# Fitting a minibinder to a serine hydrolase FSH domain-containing protein

How can a small protein grip a surface where greasy side chains lie among charges of both signs? Covering the greasy parts releases water, but burying a charge without a partner is costly. That is the problem posed by the loops and helices of this site on a serine hydrolase FSH domain-containing protein from Digenea.

Target sequence: MPSDRLITMLLLNCTGYGGLRNDVLFIGRPGPASSNVVYIGGDIQDTECNMQNQPAKRAFINWSLEATGRLLVERYALQGRNIHLWMIRPCQWVSNVFASYRNFVSVDPNGNPILSDSIPTKSDLVEHLSGLVEDAAMKLQNQQPEIASRFEGTPVTVIGFSKGCCILTGLLYILSACKPYTLRESGLLVPSDGAKRFLSNIRALYWLDAGHSGVEHQWPTSEANLSVLRRSACPELHVYATPYQVEDKLRPWKAHDYHTFIGLLAKYALPHKHAVLFKDEQTKRKEQLPDTADIQTHFSILKHFLL

Starting minibinder, 68 residues: MDEDIIEVFYEIPKEIVDDEDEYAKLLKALVKLGKEYLKKNGIDFTLDQTFTFAEVAIAEYKLEQKEK

Predicted structure:
């Protein structure tokens, strides 16, 4: 009975790098977790309260951060895995719809990520991410001491959905810049001790229907960065998509970016898994294939991607 | 302000939205109208952001029809 209690707590104004702040939503059960899972969502996904009060978002209420988080915790539990889930709320919304991750990556005035294919020279993204989750864990401990959450010594999985994958692109490149080819080469980038510990604990990265394609460098397709990563320890890379991503005749670049990334992962022999979900189901629903899938198919990846 | 932008997308021709097989046609039409509105008003959304607004508007319309 008490061991079955799922705790949901919005931890306000968690502080990361340079005094920058994000809210973090914790979802988990008391007791030790086998891993910490960090979730970074796309546009539309906010707290249930905020989405209910906004006409643009209420049609998507089943994909609120709370609903998504409960879904993920239960999916892991069905596999016998107790996780603690940390969901990053964007610090800014543009036009009530567009998430802005400006505390992690450069963005334009409309919240579109501005990413580079260059080898990174700064670790600000991971300083902020690791700092946020550490501050969130401290705030949680103060409010719910029965939850024994910790990041040191516990495996980390980072899950990106849609626009949230922009943070995974940056994170992957920081990983490549911190792990040089040989023992005689130091990395180009030396993060803080806290960020290094966070990076060393990452066991898996998930791209779920990634990216707002059509803007350069949204996907981690930099060969300069990927070739270096091949020579360093690499977490397991999971790349999953739906027909919303790869069967869109109205936005054909979306399929191109997915296939380019998969091809580069194979080219550099990086540990990865990939799949396109719902292909047969989508085909069987219609006598004639639609030019694009409904956006609900996009969100449905959260129910079905391989853990 | 920004709320007014999404309201323009809500002016979907209702007779087209009733047919789920016509989703792509409605989406394309709404994106075209939305692009024209955004350009006229100096709003520099990407094409992908314009699609998102159109997709949100269609989803809201479908929800309103179910609630009736």
């Amino acid at each position: 009975m008490p061991s079955d209690r799922l705790i949901t707590m919005l931890l306000l104004n968690c502080t990361g790098y340079g005094g920058l702040r994000n809210d973090v939503l914790f979802i988990g059960r008391p007791g030790p977790a086998s891993s910490n899972v960090v979730y970074i969502g796309g546009d539309i996904q906010d707290t249930e309260c905020n989405m209910q009060n906004q006409p643009a978002k209420r049609a998507f209420i089943n994909w609120s951060l709370e609903a998504t988080g409960r879904l993920l915790v239960e999916r892991y539990a069905l596999q016998g895995r107790n996780i603690h889930l940390w969901m990053i709320r964007p610090c800014q919304w543009v036009s009530n719809v567009f998430a802005s991750y400006r505390n992690f990556v450069s963005v334009d005035p409309n919240g579109n990520p501005i990413l580079s294919d260059s080898i990174p020279t700064k670790s600000d993204l991971v300083e902020h991410l690791s700092g946020l989750v550490e501050d969130a864990a401290m705030k949680l401990q103060n409010q719910q001491p029965e939850i024994a959450s910790r990041f040191e010594g516990t495996p980390v999985t980072v899950i990106g959905f849609s626009k949230g994958c922009c943070i995974l692109t940056g994170l992957l490149y920081i990983l490549s810049a911190c792990k040089p080819y040989t023992l005689r080469e130091s990395g180009l980038l030396v993060p803080s001790d806290g960020a290094k510990r966070f990076l060393s604990n990452i066991r898996a990265l998930y791209w779920l229907d990634a990216g707002h394609s059509g803007v350069e460098h949204q996907w981690p397709t930099s060969e300069a960065n990927l070739s270096v990563l091949r020579r360093s320890a690499c977490p397991e890379l999971h790349v999953y998509a739906t027909p919303y991503q790869v069967e869109d005749k109205l936005r054909p670049w979306k399929a191109h970016d997915y296939h380019t990334f998969i091809g580069l992962l194979a080219k550099y022999a990086l540990p990865h898994k990939h799949a396109v979900l719902f292909k047969d189901e989508q085909t069987k629903r219609k006598e004639q294939l639609p030019d694009t899938a409904d956006i609900q198919t996009h969100f449905s990846i959260l129910k079905h991607f391989l853990l | 302000m920004d709320e007014d932008i999404i309201e323009v997308f809500y002016e979907i021709p209702k007779e087209i939205v009733d047919d789920e097989d016509e989703y792509a046609k409605l989406l394309k039409a709404l994106v075209k109208l939305g692009k024209e509105y955004l350009k006229k008003n100096g709003i520099d959304f990407t094409l992908d952001q314009t699609f998102t607004f159109a997709e949100v508007a269609i989803a809201e319309y479908k929800l309103e029809q179910k609630e009736k």

All structures here are computed, so read every binding outcome as a prediction and not a measurement. Each round makes substitutions in the baseline, the best binder so far, and is compared with it. Residues belong to the binder unless identified as the target's.

## Round 1

Q: Could Y23I, F53T and V56I boost affinity for the target?

A: No, they are predicted to reduce binding. In helix 3, F53 rests against target S95, V97 and F98, whereas threonine only grazes target F98. I56 keeps valine's contacts and adds target V97, while I23 loses target D294. The binder also moves. Losing aromatic surface is a plausible cause, though no substitution is tested alone.

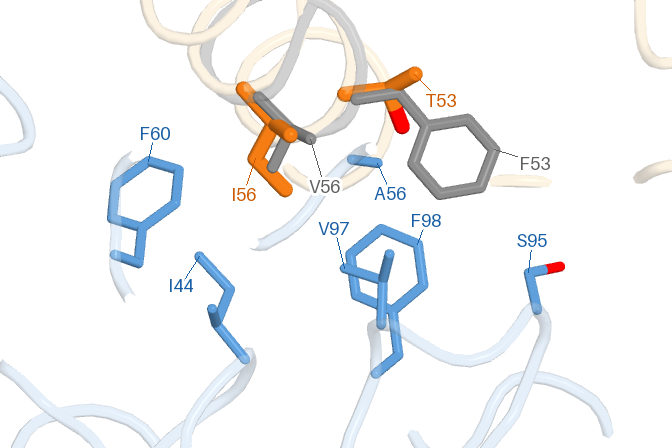
V56I and F53T, with old side chains gray and new ones orange, beside target I44, A56, F60, S95, V97 and F98 in blue. The close-ups each come from a single predicted structure, whose polar contacts are dashed; the text counts only contacts that most of the models share.

## Round 2

Q: What happens to binding in the E55D, E67T variant?

A: It is predicted to go down. In helix 3, the shorter D55 keeps the hydrogen bond to target Y244 but loses the salt bridge to target R251. T67 gives up the bridge to target R58, and E60's bridge to that arginine also disappears. Reduced charge pairing may explain the decline.

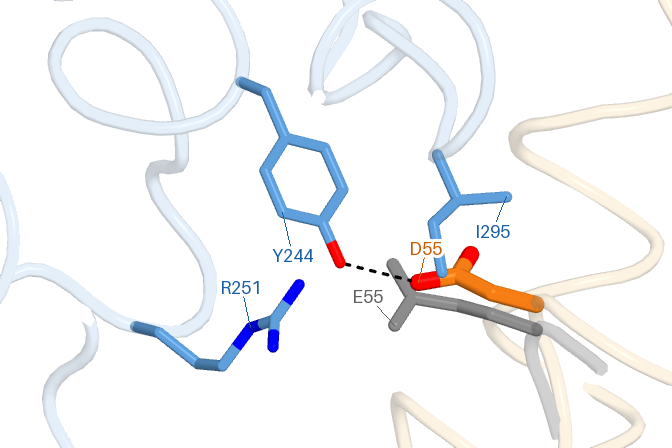
E55D beside target Y244, R251 and I295.

## Round 3

Q: What verdict would you give Y23F, E60D and E64V?

A: Unfavourable; computed binding goes down. F23 still lies against target D294, and position 64 skims target R58 before and after. D60 trades a salt bridge with that arginine for glancing contacts. This is the clearest change, but it need not be the cause.

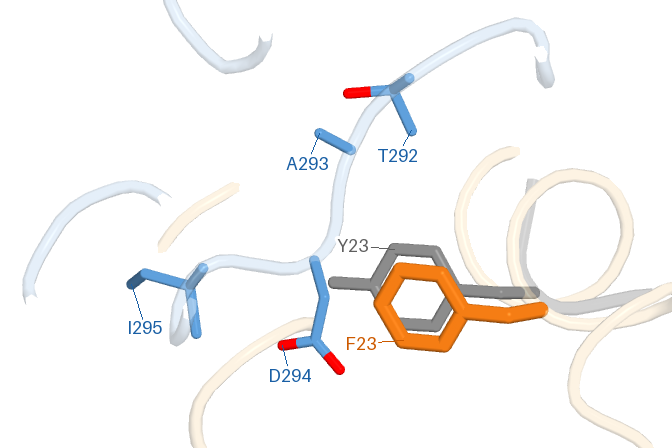
Y23F beside target T292, A293, D294 and I295.

## Round 4

Q: Should I expect D44N, E55I and K62E to boost binding?

A: No, expect a decline. I55 touches target A293 and I295 but cannot reproduce glutamate's bonds to target Y244 and R251. Reversing the charge at position 62 removes its salt bridge to target D294, while N44 keeps the backbone hydrogen bond to target N110. The binder settles differently, and the lost polar anchoring probably contributes.

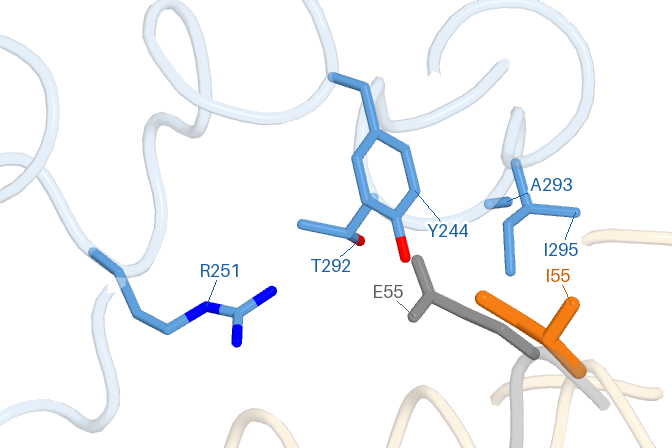
E55I beside target Y244, R251, A293 and I295.

## Round 5

Q: Could E3M, T46D and F51L strengthen binding?

A: No, weaker binding is predicted. Loop residue D46 gains a hydrogen bond to target N112 but sits near target D108, which may repel it. Its neighbours suffer too: D44 loses its backbone bond to target N110, and F45 leaves target F98. L51 preserves contact with target L250 and R251, while M3 loses a faint touch on target N96.

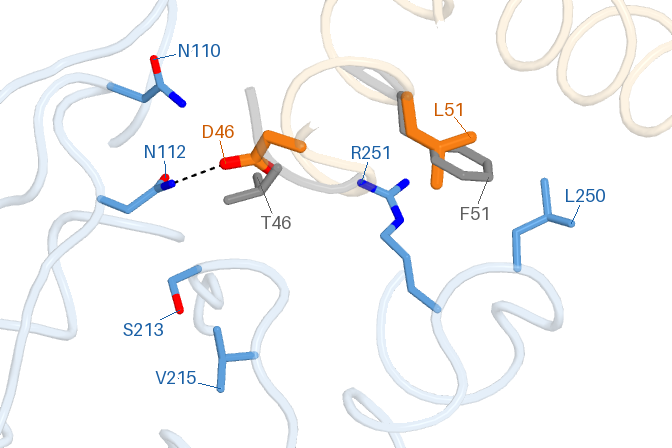
F51L and T46D beside target N110, N112, L250 and R251.

## Round 6

Q: What happens to binding with A24R, E60A and E64R?

A: It is expected to fall. R24 in helix 2 only brushes the target, as alanine does. A60 loses the salt bridge to target R58, and R64 loses a slight contact there. Elsewhere, L47 leaves target W253, while I6 reaches target A56. These mixed changes identify no single cause.

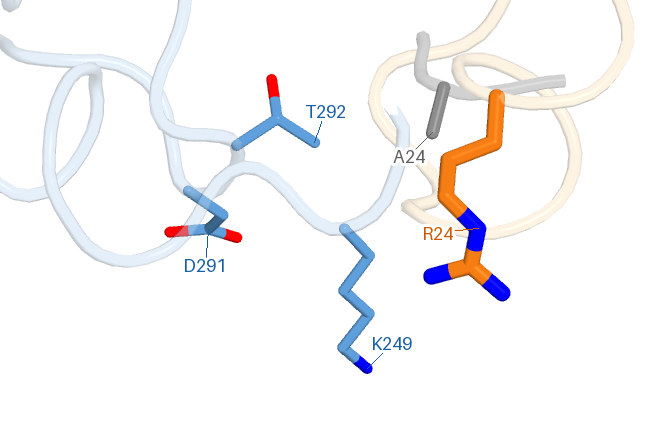
A24R beside target K249, D291 and T292.

## Round 7

Q: What verdict would you give Y23F, V56K and A59E?

A: Strongly unfavourable; predicted binding drops sharply. In the baseline, Y23 meets target D294, V56 nestles among target I44, A56 and F60, and binder A59 also touches target F60. The variant cannot be placed reliably, so its contacts are unknown. A reasonable inference is that this nonpolar patch cannot repay the cost of stripping water from charged side chains.

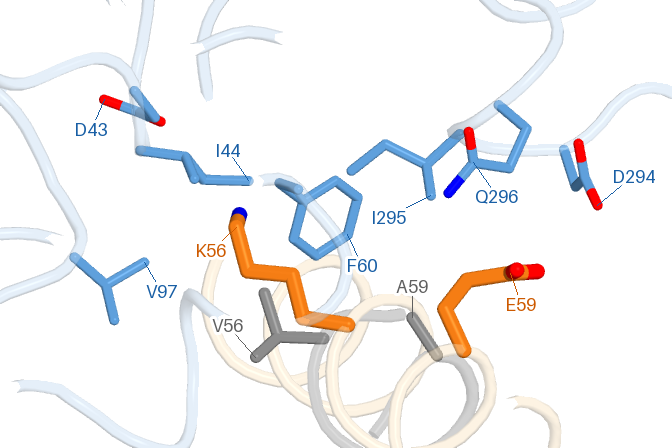
V56K and A59E with target D43, I44, F60, V97 and I295.

## Round 8

Q: Should I expect L27F and K62M to boost binding?

A: No, expect little change. In helix 2, F27 exchanges leucine's contact with target L250 for a light touch on target T292. M62 loses the salt bridge to target D294. E55 also loses its bridge to target R251, but D48 gains one to target K254, perhaps compensating. The starting design remains the baseline.

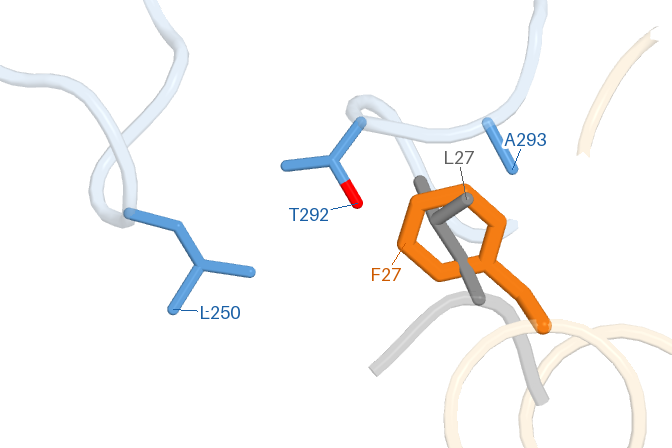
L27F beside target L250, T292 and A293.

## Round 9

Q: Could D48E and L63D raise affinity?

A: No, binding is predicted to stay level. In helix 3, the longer E48 keeps the salt bridge to target R251 and still touches target H212, though without the hydrogen bond. D63 retains contact with target A59 but not R58. Preserving the acid at position 48 may help make this pair tolerable.

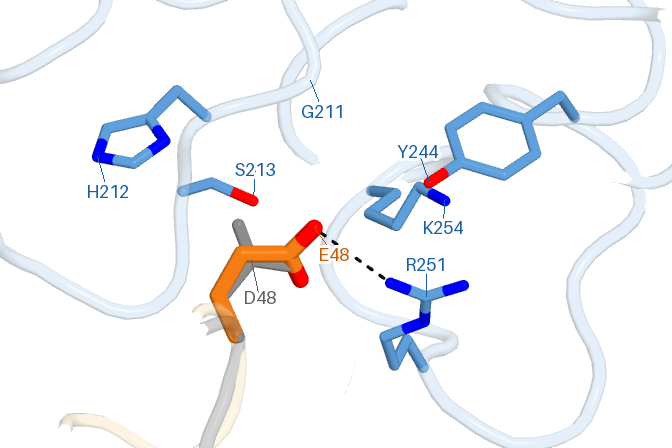
D48E beside target H212, S213, R251 and K254.

## Round 10

Q: What happens to binding in the A24S, F51K variant?

A: It is expected to stay put. F51 lies against target L250 and R251. Lysine gives up the leucine contact and brings positive charge near the arginine, but forms a salt bridge with target D248. As in round 8, E55 loses its bridge while D48 gains another. S24 stays marginal, and the gains and losses appear to balance.

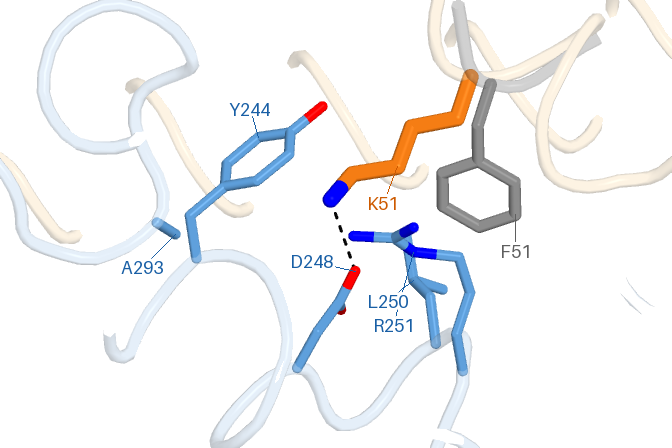
F51K beside target Y244, D248, L250 and R251.

## Round 11

Q: What verdict would you give E3V, I43Y and E60A?

A: Favourable; predicted binding goes up. A60 replaces the salt bridge to target R58 with nonpolar contact against target A56. Loop residues V3 and Y43 have no lasting target contact, but I6 now reaches target A56 and D44 adds a hydrogen bond to target N110. E60A also appears in round 6, which declines, so its companions evidently matter. All three substitutions enter the baseline.

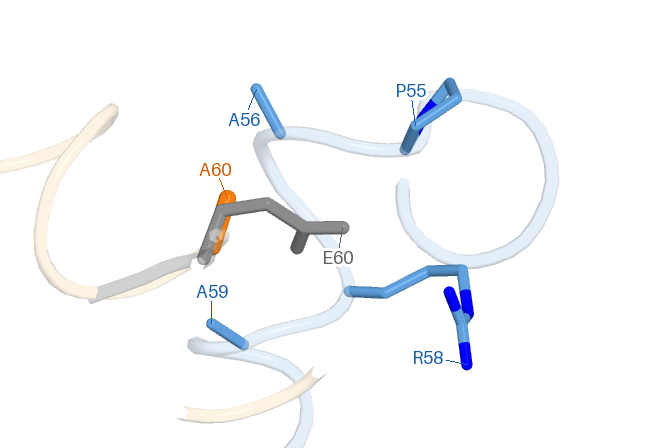
E60A beside target P55, A56, R58 and A59.

## Round 12

Q: Should I expect L47I and F53N to boost binding?

A: No, expect a steep decline. In the baseline's helix 3, L47 leans on target W253, and F53 covers target S95, V97 and F98. No dependable arrangement emerges for the variant. Together with round 1, this suggests that a small polar side chain cannot replace the ring, although altered branching at position 47 may contribute.

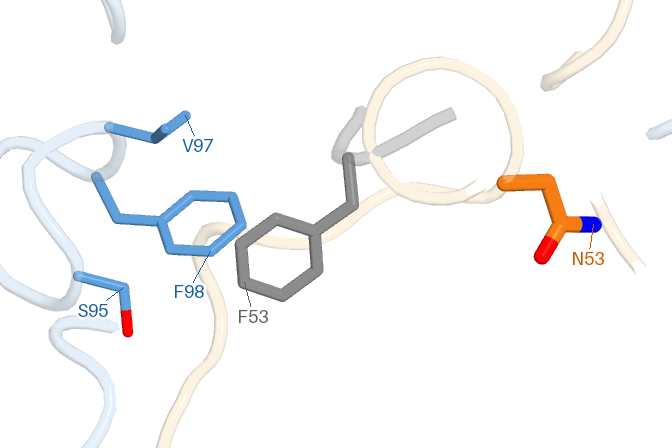
F53N, with the variant overlaid on the earlier design's pose, beside target S95, V97 and F98.

## Round 13

Q: Could E20K and A60I tighten binding?

A: No, modelled binding stays level. K20 gives a previously unengaged loop position a salt bridge to target E247, and I60 touches target A56 as alanine does. Other contacts appear, including L27 with target L250, but V56 loses target I44. With no net benefit, neither substitution is kept.

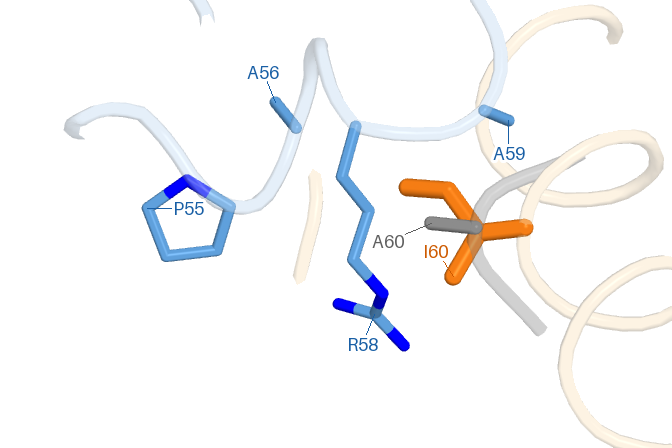
A60I beside target P55, A56, R58 and A59.

## Round 14

Q: What happens to binding with I6V and E7A?

A: It is predicted to fall steeply. I6 in helix 1 reaches target A56 and V97, while the shorter valine holds neither. Position 7 has no stable target contact either way. The binder repositions, losing a D44 hydrogen bond to target N110 and F53's contact with target S95. Isoleucine's reach may be important, though an indirect effect of E7A remains possible.

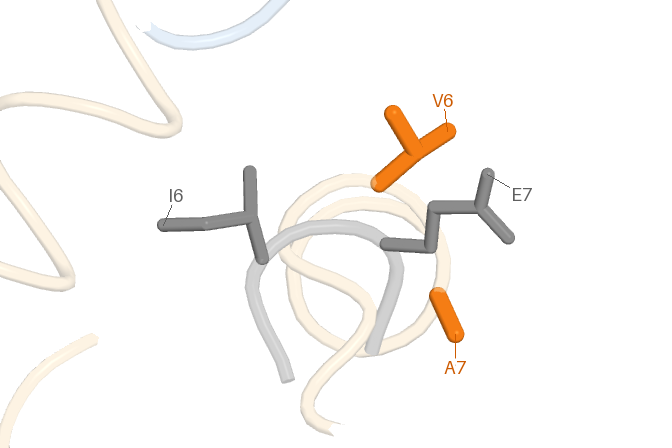
I6V and E7A, with the old binder overlaid on the new pose and no target residue near enough to draw.

## Round 15

Q: What verdict would you give A24P and F51M?

A: Unfavourable; computed binding declines. M51 retains contact with target L250 and R251. P24 loses alanine's faint contacts with target D291 and T292, and D44 loses a hydrogen bond to target N110. Proline lacks a backbone amide hydrogen and may disturb helix 2, but its effect cannot be separated from methionine's.

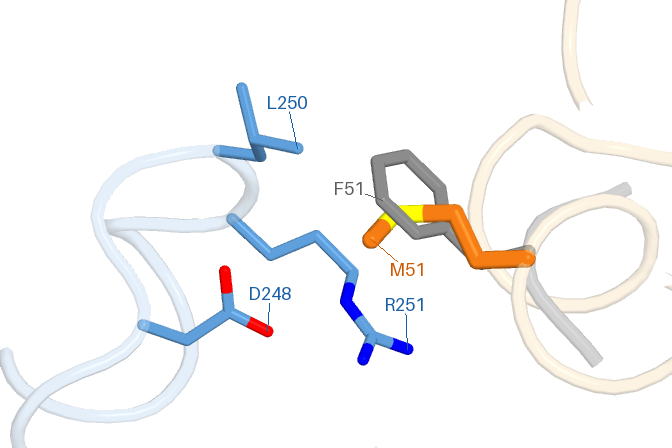
F51M beside target D248, L250 and R251.

## Round 16

Q: Should I expect P13A and K39E to boost binding?

A: Yes, a boost is predicted. Neither position engages the target before or after, although D48 gains a hydrogen bond to the backbone of target S213. Direct contacts do not explain the result; replacing proline might steady helix 1, or the charge reversal in helix 2 might help. Both substitutions join the baseline.

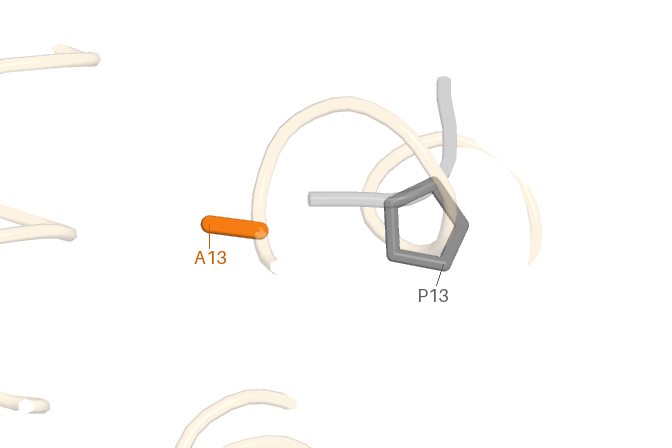
P13A, with the old binder overlaid on the new pose and no target residue near enough to draw.

## Round 17

Q: Could Y23M and F45L improve affinity?

A: No, they are predicted to reduce it. M23 keeps tyrosine's contacts with target A293 and D294 and adds a backbone hydrogen bond to target D291. In the loop, L45 still touches target N110 but loses target F98. Hydrogen bonds from D44 to target N110 and D48 to target S213 also go, as does I6's contact with target A56. The F45 ring may help position this loop.

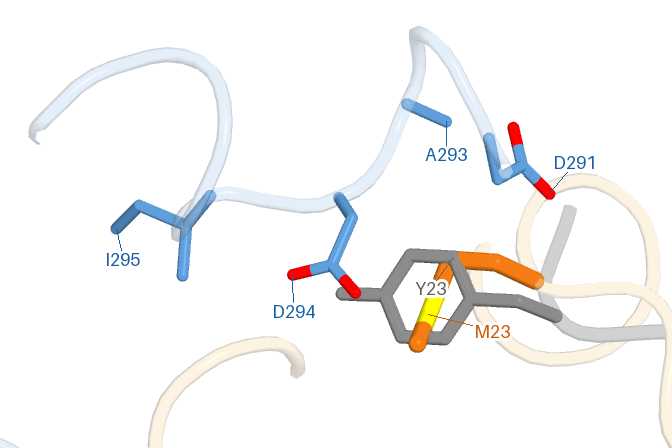
Y23M beside target D291, A293, D294 and I295.

## What this target wants

The best design comes from round 16 and carries E3V, P13A, K39E, I43Y and E60A. It is predicted to bind far better than the start, with a confidently modelled interface.

Final sequence: MDVDIIEVFYEIAKEIVDDEDEYAKLLKALVKLGKEYLEKNGYDFTLDQTFTFAEVAIAAYKLEQKEK

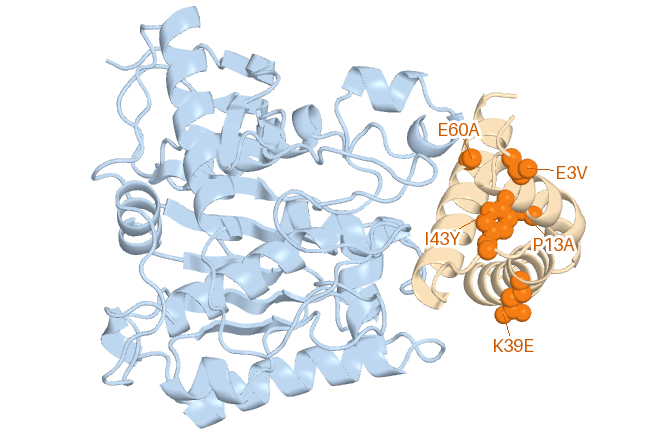
The final complex, with the target pale blue, the binder pale orange and side chains that differ from the start as orange spheres.

The predictions favour an interface built on helix 3, with a nonpolar face toward target I44, A56, F60, V97 and F98. That means aromatic F53 and compact V56 and A59 on the binder, supported by the loop's F45 ring and the reach of I6. L47 adds nonpolar contact with target W253.

Around target R251, they favour acids at binder positions 48 and 55. Either acid appears acceptable at 48, while glutamate seems preferable at 55. D44 and Q49 supply hydrogen bonds to target N110. Positions 27, 60, 62 and 63 look more tolerant, and position 51 can accept a lysine paired with target D248.

The predictions argue against charges at positions 56 and 59, small polar residues at 53, a shorter side chain at 6, an acid near target D108, and proline within the helices. Each preference is an inference, because every substitution is tested alongside others.